What is the target here? It is a transcriptional regulator of the Rrf2 family, from Eubacteriales, and the sequence shown may be only one domain of it. Proteins of this family typically bind DNA and control the activity of genes.

Target sequence: MQLQITTDYAIRCVLYLAMKDSSINALEISEAMCIPHNYVQQILRRLRIAELVDSSQGRGGGYRLAKDPEEISLMDIMELFEKTMRINRCLEDDHFCSWNGTLKGCPVNAYYKGLQKNIEGYLRGTSIADILKSSDEHICNIEEEKTKVSPSLKI

What is being designed against it? The binder is a minibinder of 90 residues, and its first and third helices face the target.

Starting binder sequence: GIKELSELFDELIEILDKSANEPGYEKLLVRQAEEYLEKKKGEPNYEEKKREFQEMFEFFVEGSIEEMEEEGKYSEESIERLKELLRELQ

Structure prediction before any mutation:
């Protein structure tokens, strides 16, 4: 199970905006976070429509978070970009099960529901602010990490 | 790399800006995407790059439809052509 690359890019965008606490244009985000130049615009547009990001017009226009970083969860971002956050097909709204009708209630479905609940609880409970607190020194040097060995390897 | 992808998305945006009201513009988008993937076929991680690019291209097409609907300067036929492309990608 892997997030789509666009979801990863979106998390990078939100982290960078949270770190800067100011209005930032799309080109700066693209360069700082290694996201393809005009592709980042589509990501920011979806974040704006979801009211996670505000945009401004005119000279020096840019983007900023629309909410405090502690009010933005990983789940808030992931569910905008992932086709589904359900860990298994049978948890989708139509409850499709290719094993249908062989047992009274699928015994595995209850296990999947429990796991799904735990995953959602973790993702909703993890804010952008939590992530910033845990990685302040690494985020501040993200350009250096692209061109150098990780600081942890220097020890 | 990122530079090549940036150049591709620059071209895709240019096609939308200049040609979206002309029949066949959606085929120009596909041609650019196919040319990009053709350049990647010789690379050792091609299947992974192809999968990632297909995700990116689908997202770009989806977002372009939404933007065209929001701006209101594109014909319903032009928007429908891109919606048909999106259905083929999904």
């Amino acid at each position: 199970m892997q997030l789509q690359i666009t979801t990863d890019y979106a998390i990078r965008c939100v982290l960078y905006l949270a770190m800067k606490d100011s209005s930032i244009n799309a080109l700066e985000i693209s360069e700082a976070m290694c996201i393809p130049h005009n592709y980042v615009q589509q990501i920011l547009r979806r974040l704006r429509i979801a009211e996670l990001v505000d945009s401004s017009q005119g000279r020096g226009g840019g983007y900023r978070l629309a909410k405090d970083p502690e009010e933005i969860s990983l789940m808030d971002i992931m569910e905008l970009f992932e086709k589904t956050m359900r860990i298994n097909r049978c948890l989708e709204d139509d409850h499709f099960c290719s094993w249908n009708g062989t047992l009274k209630g699928c015994p595995v479905n209850a296990y999947y529901k429990g796991l799904q609940k735990n995953i959602e609880g973790y993702l909703r409970g993890t804010s952008i602010a939590d992530i910033l607190k845990s990685s302040d020194e690494h985020i501040c040097n993200i350009e250096e990490e692209k061109t150098k060995v990780s600081p942890s390897l220097k020890i | 790399g990122i530079k090549e992808l940036s150049e591709l998305f620059d071209e895709l945006i240019e096609i939308l800006d200049k040609s979206a009201n002309e029949p066949g513009y959606e085929k120009l988008l596909v041609r650019q995407a196919e040319e990009y993937l053709e350049k990647k076929k010789g690379e050792p991680n091609y299947e992974e790059k192809k999968r990632e690019f297909q995700e990116m291209f689908e997202f770009f097409v989806e977002g372009s439809i939404e933007e065209m609907e929001e701006e209101g300067k594109y014909s319903e036929e032009s928007i429908e052509r891109l919606k048909e492309l999106l259905r083929e990608l999904q």

Has any of this been tested at the bench? No. Every structure and every effect on binding described here comes from a computer model's prediction, not from a laboratory measurement.

What does the site look like? It is mixed. The target offers an oily, partly aromatic area (Ile5, Tyr9, Pro36, Tyr39, Ile43, Phe81), polar side chains (Gln4, Asn38, Gln42) and a basic edge (Arg45, Arg46, Lys83). In the starting design, binder helix 1 lies along Cys34 to Tyr39, while helix 3 covers the rest. Each trial below changes three binder residues at once and is compared with the incumbent, the best design so far. At first, that is the starting design.

Would you please tell me where the F9D + E55N + E70Y variant of trial 1 stands relative to the incumbent in terms of predicted binding?

Far behind it, according to the prediction. In the incumbent, Phe9 on helix 1 packs against the target's Tyr39. On helix 3, Glu55 rests on Gln4 and its side chain hydrogen-bonds to the backbone of Ile5, while Glu70 forms a salt bridge with Arg45. The model finds no placement of the variant it trusts, so there are no new contacts to read. Putting a charge where an oily ring met Tyr39 may contribute, but the three mutations can't be separated. The incumbent stays.

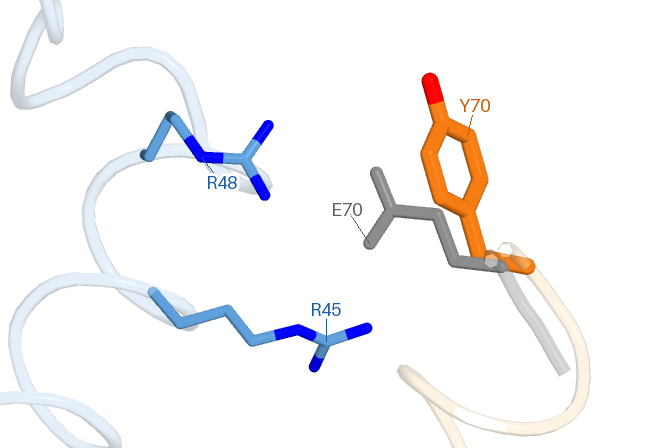
Trial 1, E70Y, with the variant laid onto the earlier design's pose: old side chain gray, new one orange, and target residues Arg45 and Arg48 blue. In every panel, a dashed line is a polar contact in that particular model; the text goes by what most predictions agree on, which may be fewer bonds.

For binding to the target, is the E66L + E67R + E70Q variant of trial 2 an upgrade or a downgrade?

A downgrade, and a large one by prediction. All three residues sit on helix 3 near the target's arginines. Glu66 forms salt bridges with Arg45 and Arg46, and its backbone hydrogen-bonds to Arg45; Leu66 only grazes Ile49. Arg67 still packs on Arg45, as Glu67 did, and Gln70 keeps a hydrogen bond to Arg45 in place of a salt bridge. The likely problem is charge: acids that suited a basic edge are gone, and a further positive charge has arrived. The incumbent is unchanged.

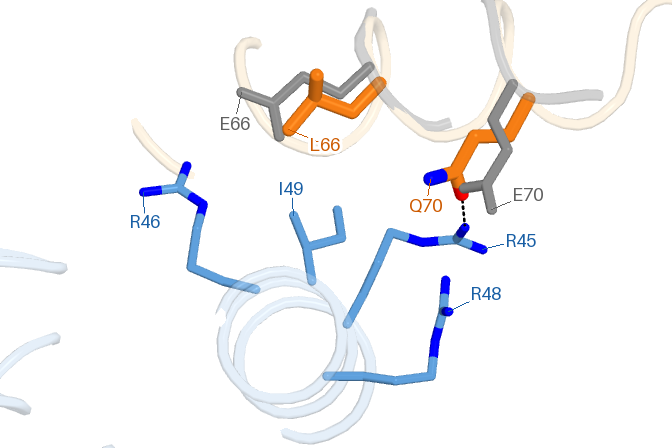
Trial 2, E66L and E70Q, with target residues Arg45, Arg46, Arg48 and Ile49.

Is the I2A + L5E + E67I variant of trial 3 predicted to strengthen or weaken binding to the target?

It is predicted to weaken it greatly. Ile2 and Leu5, on helix 1, pack on the target's Pro36, and Ile2 also reaches Cys34. Ala2 scarcely meets Pro36, and Glu5 makes only slight contact with Pro36 and Tyr39. On helix 3, Ile67 has a weaker touch on Arg45 than Glu67 had. Contacts slip elsewhere too: binder Met56 leaves Pro36, and both Phe60 and Ser64 let go of Gln42. A smaller side chain and a charged one probably cover this oily patch poorly. None of the three mutations is kept.

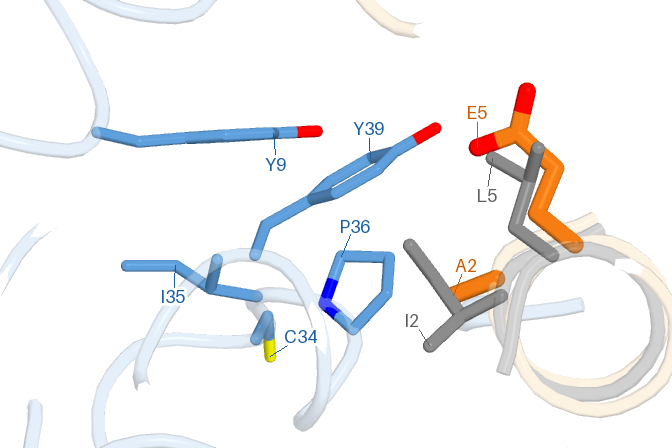
Trial 3, I2A and L5E, with target residues Tyr9, Cys34, Ile35, Pro36 and Tyr39.

Would you expect the D10E + F59W + E67A mutations of trial 4 to destabilise the binder–target complex?

Yes, the complex is likely destabilised, and the predicted drop is large. Asp10 on helix 1 hydrogen-bonds to the target's Asn38. Phe59, in the middle of helix 3, packs against Thr6, Tyr39, Gln42, Ile43, Arg46 and Phe81, the widest set of contacts in the design. Glu67 lies on Arg45. With the mutations, the model can't place the binder with confidence. Tryptophan is bigger than phenylalanine and may not fit so enclosed a spot, though its partners could share the blame. The starting design remains the incumbent.

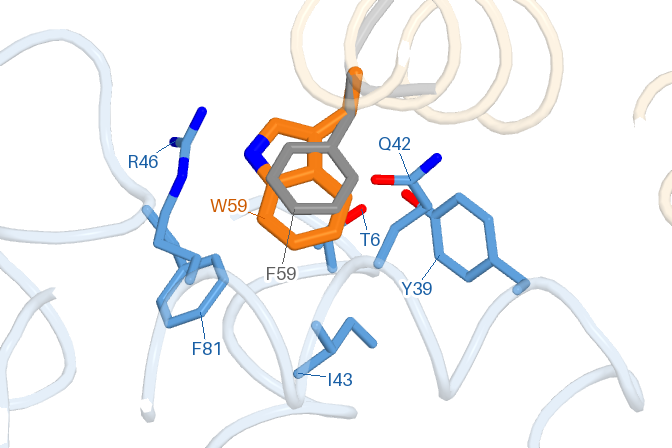
Trial 4, F59W, with the variant laid onto the earlier design's pose and target residues Thr6, Tyr39, Gln42, Ile43, Arg46 and Phe81.

Is binding lost with E55D + E58K + E66K in trial 5?

Yes, predicted binding declines steeply. All three are helix 3 acids: Glu55 meets Gln4 and the backbone of Ile5, Glu58 pairs with the target's Lys83, and Glu66 pairs with Arg45 and Arg46. No reliable pose emerges for the variant. The two lysines would face target residues of the same charge, so repulsion is a reasonable inference. E55D can't be judged on its own here. The incumbent stands.

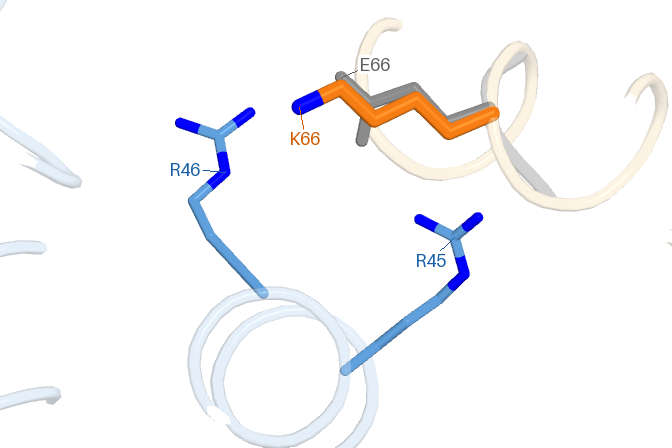
Trial 5, E66K, with the variant laid onto the earlier design's pose and target residues Arg45 and Arg46.

If we introduced M56D + F59Y + F60I, the mutations of trial 6, should we expect the binder to improve?

No, expect a decline, and a large one. These helix 3 residues form the oily middle of the interface. Met56 packs on the target's Ile5, Tyr9, Pro36 and Tyr39, Phe59 on its six neighbours, and Phe60 on Gln42. Once they change, the predicted position of the binder is too uncertain to interpret. A charged aspartate among mostly oily neighbours is a plausible cause, but the trial doesn't isolate it. The incumbent is retained.

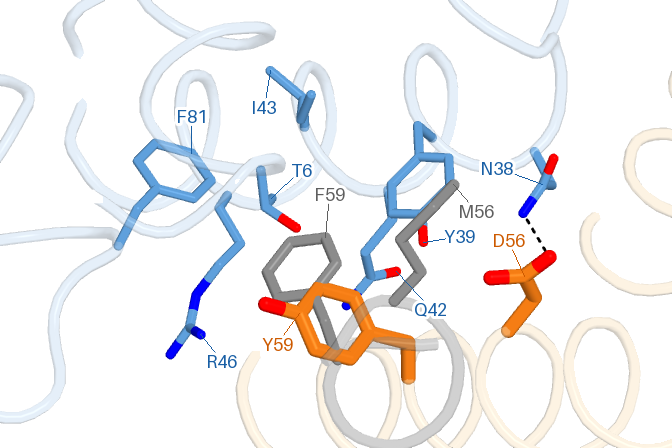
Trial 6, M56D and F59Y, with target residues Thr6, Asn38, Tyr39, Gln42, Ile43, Arg46 and Phe81.

Where does the F9Y + E55N + E62Q variant of trial 7 stand relative to the incumbent in predicted binding to the target?

Far behind. Phe9 on helix 1 packs on the target's Tyr39, Glu55 on helix 3 holds Gln4 and the backbone of Ile5, and Glu62, also on helix 3, forms a salt bridge with Arg46. The model offers no dependable arrangement to replace these contacts. Glutamine is uncharged and can't form that salt bridge, which may matter, but any of the three could be responsible. Nothing is carried forward.

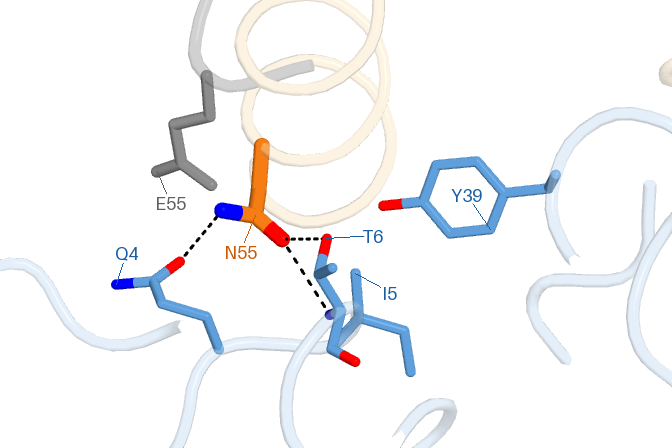
Trial 7, E55N, with target residues Gln4, Ile5, Thr6 and Tyr39.

For binding to the target, is the E52D + G63S + E67Y variant of trial 8 an upgrade or a downgrade?

An upgrade, by prediction. All three mutations lie on helix 3. Asp52 still packs on the target's Ile5, as Glu52 did, and Tyr67 still packs on Arg45, as Glu67 did. The clearest change is at position 63, where glycine hardly met Gln42 and Arg45, while Ser63 packs on Gln42 and hydrogen-bonds to it. Neighbouring Ser64 gives up its own hydrogen bond to Gln42. Serine brings a small polar side chain where glycine has none, which may help, though the gain belongs to the set. This variant becomes the incumbent, carrying Asp52, Ser63 and Tyr67.

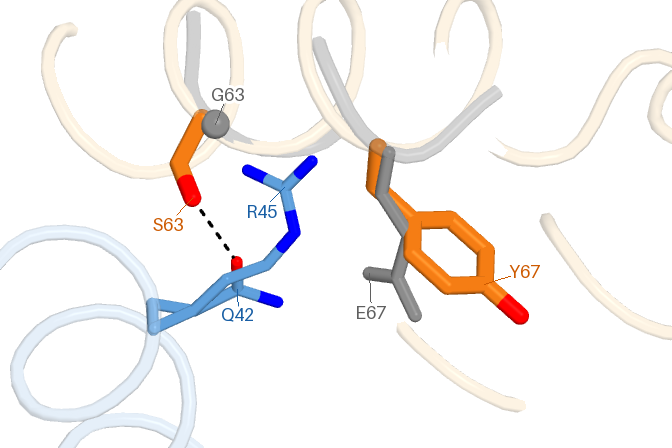
Trial 8, G63S and E67Y, with target residues Gln42 and Arg45.

Is the R51D + M56F + E58K variant of trial 9 predicted to strengthen or weaken binding to the target?

Predicted to weaken it, by a wide margin. On helix 3, Arg51 makes only passing contact with the target's Gln2, Met56 packs on Ile5, Tyr9, Pro36 and Tyr39, and Glu58 pairs with Lys83. The variant has no pose firm enough to show what replaces them. As in trial 5, a lysine at position 58 would meet Lys83 with like charge, a likely handicap, although the other two mutations may also contribute. The incumbent from trial 8 holds.

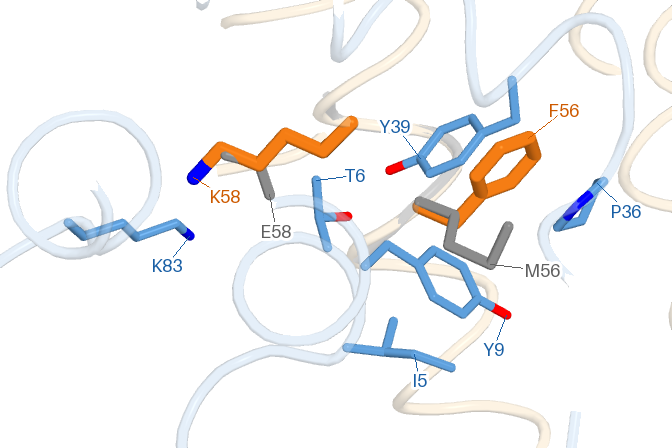
Trial 9, M56F and E58K, with the variant laid onto the earlier design's pose and target residues Ile5, Thr6, Tyr9, Pro36, Tyr39 and Lys83.

Would you expect F9L + D10N + D52F, tried in trial 10, to destabilise the binder–target complex?

Yes, the complex is likely destabilised, again severely. Phe9 and Asp10 are neighbours on helix 1, touching the target's Tyr39 and Asn38 respectively, while Asp52 on helix 3 packs on Ile5. The model is unsure where the altered binder would sit. Leucine is oily but lacks the aromatic ring that Phe9 sets against Tyr39, which could be part of the cost. The trial can't say how much each mutation contributes, and the incumbent is unchanged.

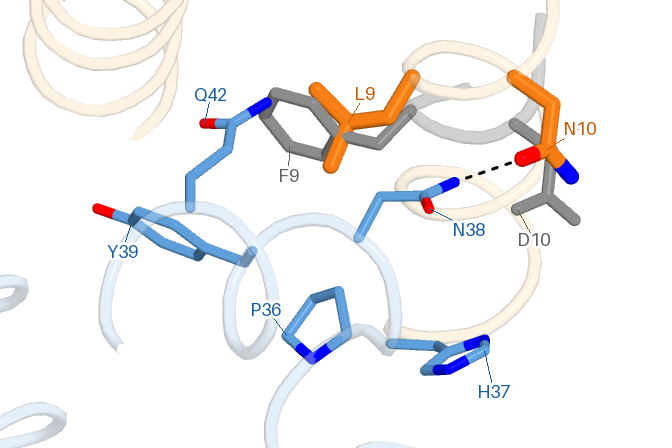
Trial 10, F9L and D10N, with target residues Pro36, His37, Asn38, Tyr39 and Gln42.

Is binding lost with I2F + E55Q + Y67M in trial 11?

No, predicted binding is preserved at about the same level. On helix 1, Phe2 packs on the target's Cys34 and Pro36, as Ile2 did, and adds Ile35. On helix 3, Gln55 keeps both the packing on Gln4 and the hydrogen bond to the backbone of Ile5, and Met67 still lies on Arg45. One contact goes: binder Ser6 no longer hydrogen-bonds to the backbone of His37. The replacements resemble the originals in size or polarity, which probably explains the small effect. With no clear gain, the incumbent stays and none of these mutations is adopted.

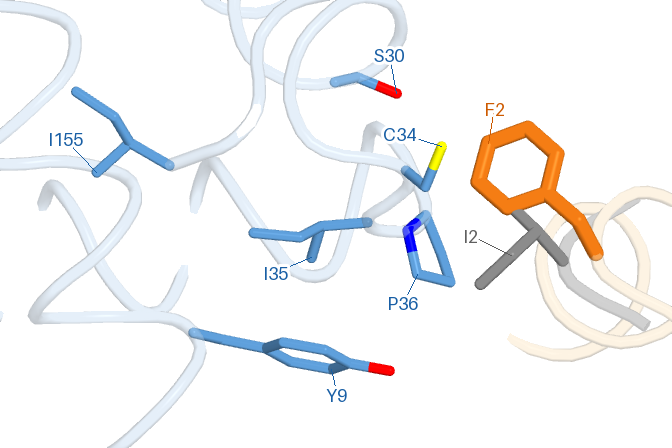
Trial 11, I2F, with target residues Tyr9, Ser30, Cys34, Ile35, Pro36 and Ile155.

If we introduced I13A + F60Y + Y67M, as trial 12 does, should we expect the binder to improve?

Yes, improvement is expected. On helix 1, Ala13 still packs on the target's Asn38 despite being smaller than Ile13. On helix 3, Tyr60 keeps Phe60's contact with Gln42 and adds Tyr39, and Met67 packs on Arg45 as Tyr67 did. Phe9 also gains Pro36, while Ser6 loses its hydrogen bond to the backbone of His37. Tyrosine combines an aromatic ring with a polar group, which suits a spot between Tyr39 and Gln42, but the credit can't be assigned to it alone. The new incumbent carries Ala13, Tyr60 and Met67 alongside Asp52 and Ser63.

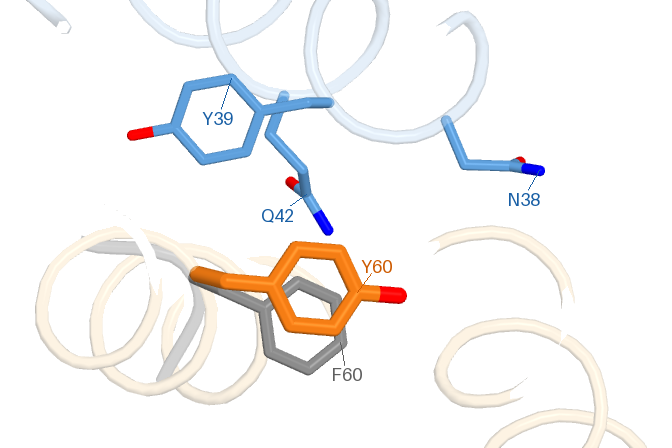
Trial 12, F60Y, with target residues Asn38, Tyr39 and Gln42.

Where does trial 13's S6E + D10Y + M56L variant stand relative to the incumbent in predicted binding?

Far behind, although many contacts survive. On helix 1, Glu6 packs on the target's Pro36 and His37, and its side chain hydrogen-bonds to the backbone of His37. On helix 3, Leu56 keeps Met56's packing on Ile5, Tyr9 and Tyr39, with a hydrogen bond from its own backbone to Tyr39. The losses centre on Asn38: Tyr10 scarcely meets it where Asp10 hydrogen-bonded, and Ala13 no longer packs there. That may hurt, but the contacts don't fully explain so large a drop. The incumbent remains.

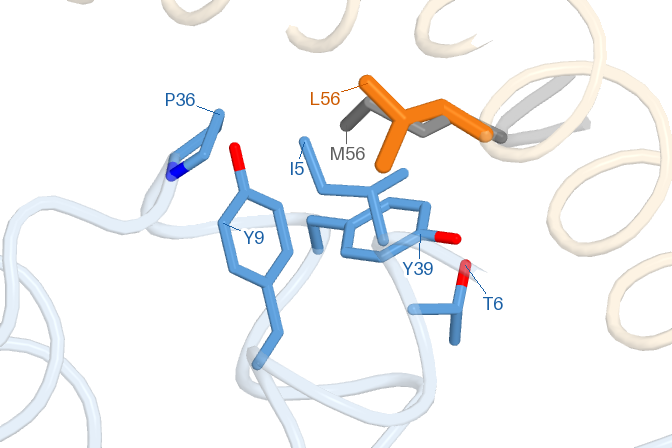
Trial 13, M56L, with target residues Ile5, Thr6, Tyr9, Pro36 and Tyr39.

For binding to the target, is I2F + S6K + E55Q, the variant of trial 14, an upgrade or a downgrade?

Neither; the prediction makes it a sideways move. Phe2 on helix 1 packs on the target's Cys34, Ile35 and Pro36, just as Ile2 does in this incumbent. Lys6, also on helix 1, meets Pro36 more weakly than Ser6. On helix 3, Gln55 still packs on Gln4 and gains a hydrogen bond to the backbone of Ile5. A small loss and a small gain may roughly cancel. The incumbent keeps Ile2, Ser6 and Glu55.

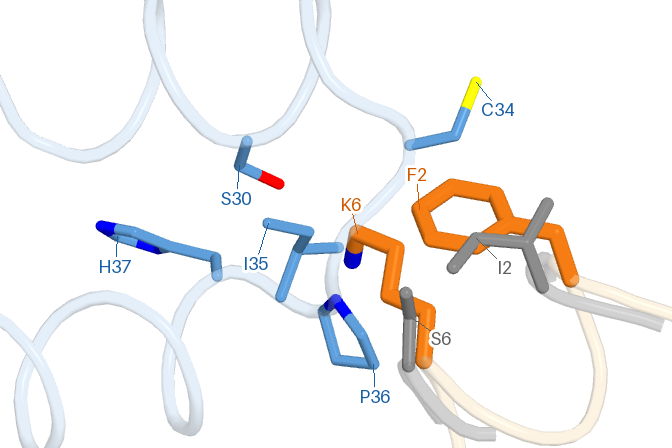
Trial 14, I2F and S6K, with target residues Ser30, Cys34, Ile35, Pro36 and His37.

Is the L5F + E55R + E66K variant of trial 15 predicted to strengthen or weaken binding to the target?

It is predicted to weaken it, and heavily. Leu5 on helix 1 packs on the target's Pro36, Glu55 on helix 3 packs on Gln4, and Glu66, further along helix 3, forms a salt bridge with Arg46. The model reaches no settled view of the variant's pose. Lys66 would set positive against positive at Arg46, the most obvious liability, though not one the trial isolates. The incumbent stays in place.

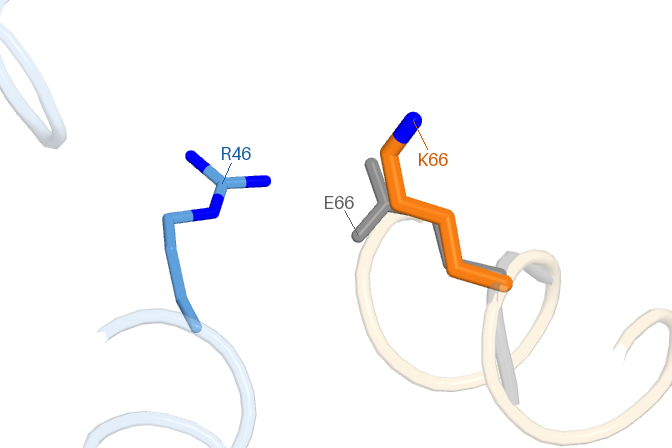
Trial 15, E66K, with the variant laid onto the earlier design's pose and target residue Arg46.

Would you expect trial 16's L5F + S64T + M67E to destabilise the binder–target complex?

Yes, the complex is likely destabilised, this time by a plain rather than a large amount. Phe5 on helix 1 still packs on the target's Pro36. On helix 3, Glu67 packs on Arg45 as Met67 did and adds a hydrogen bond to Gln42. Thr64, however, hardly touches Gln42, to which Ser64 hydrogen-bonds. That lost bond is the only visible deficit, and threonine's extra bulk might be behind it. The incumbent keeps Leu5, Ser64 and Met67.

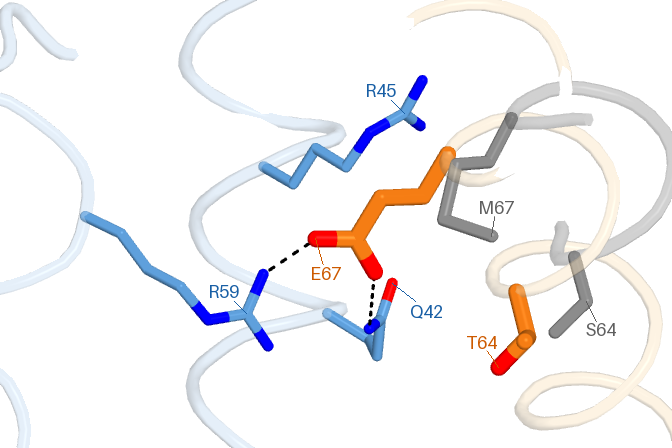
Trial 16, S64T and M67E, with target residues Gln42, Arg45 and Arg59.

Is binding lost with trial 17's M56K + E62Q + E66V?

Yes, binding declines sharply in the prediction. Everything changed is on helix 3: Met56 packs on the target's Ile5, Tyr9 and Tyr39, while Glu62 and Glu66 each form a salt bridge with Arg46. The variant yields no trustworthy pose. Neither glutamine nor valine carries the negative charge that pairs with Arg46, so both salt bridges would go, a probable cost alongside whatever Lys56 does. The incumbent is untouched.

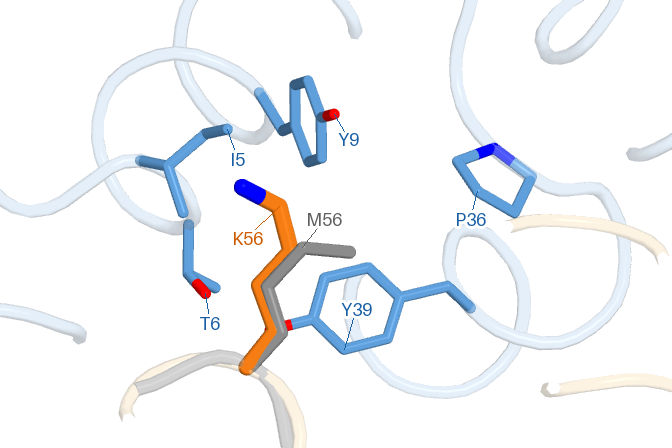
Trial 17, M56K, with the variant laid onto the earlier design's pose and target residues Ile5, Thr6, Tyr9, Pro36 and Tyr39.

If we introduced M56R + E62D + E66Q, the set in trial 18, should we expect the binder to improve?

No, expect a large decline. The same three helix 3 positions change: Met56 among Ile5, Tyr9 and Tyr39 of the target, and the two acids that pair with Arg46. Once more the model commits to no pose. Asp62 keeps its charge on a shorter side chain, while Gln66 loses its charge. Arginine's positive charge seems a poor match for Met56's largely oily surroundings, though the trial doesn't test it alone. The incumbent doesn't change.

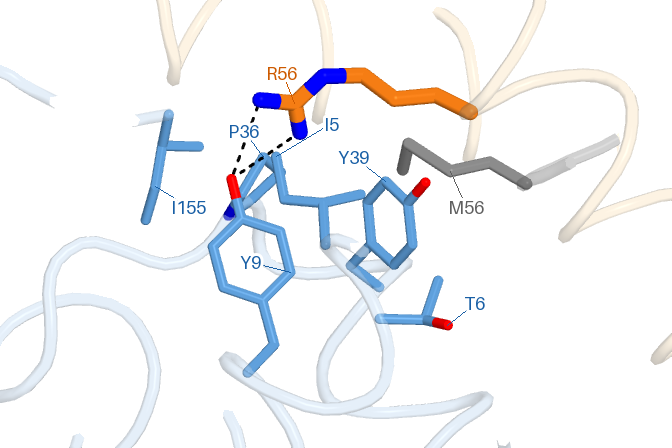
Trial 18, M56R, with target residues Ile5, Thr6, Tyr9, Pro36, Tyr39 and Ile155.

Which design finishes as the best? It is the variant from trial 12, which differs from the starting design by I13A + E52D + F60Y + G63S + E67M. It is predicted to bind far better than the start, and the model is confident of its interface, in which Ser63 and Ser64 both hydrogen-bond to the target's Gln42.

Final binder sequence: GIKELSELFDELAEILDKSANEPGYEKLLVRQAEEYLEKKKGEPNYEEKKRDFQEMFEFYVESSIEMMEEEGKYSEESIERLKELLRELQ

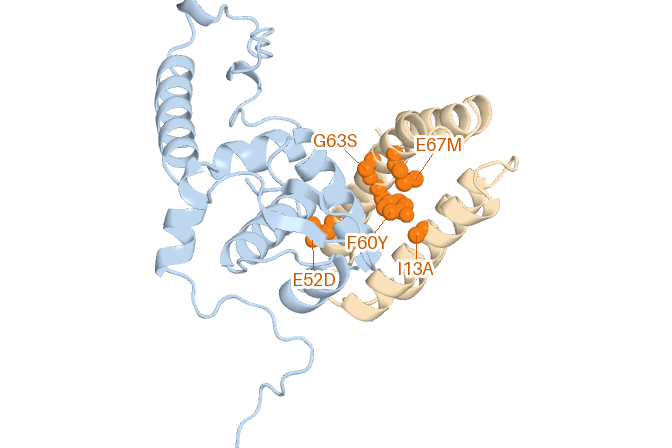
The whole final complex, with the target pale blue, the binder pale orange, and the side chains that differ from the start shown as orange spheres.

What, then, does this target want from a binder? The predictions favor an oily centre on helix 3, with Met56 against Ile5, Tyr9 and Tyr39, and Phe59 among its six neighbours. Every substitution tried at either position, even a similar one, sits in a variant that fell far behind. Position 60 favors an aromatic side chain, with tyrosine part of an improvement.

Around that centre, the predictions favor acids at 58, 62, 66 and 70, facing Lys83, Arg45 and Arg46. Variants that replace them all do much worse, and lysine at 58 or 66 looks especially unwise. Small serines at 63 and 64 suit Gln42. Position 67 is less clear: tyrosine and methionine appear in improved designs, while arginine, isoleucine, alanine and a return to glutamate appear in losing ones.

On helix 1, the predictions favor oily residues at 2 and 5 near Pro36, phenylalanine at 9 and aspartate at 10. Phenylalanine at 2 is tolerated, and alanine at 13 is compatible with a gain. At 55, glutamine does as well as glutamate, whereas asparagine, aspartate and arginine appear only in variants that fall far behind.

What should be avoided? Chiefly, charge in the oily centre and positive charge facing the basic edge. Because mutations always came three at a time, these are patterns across trials, not proof about any single residue, and whether any of these designs really binds is unknown.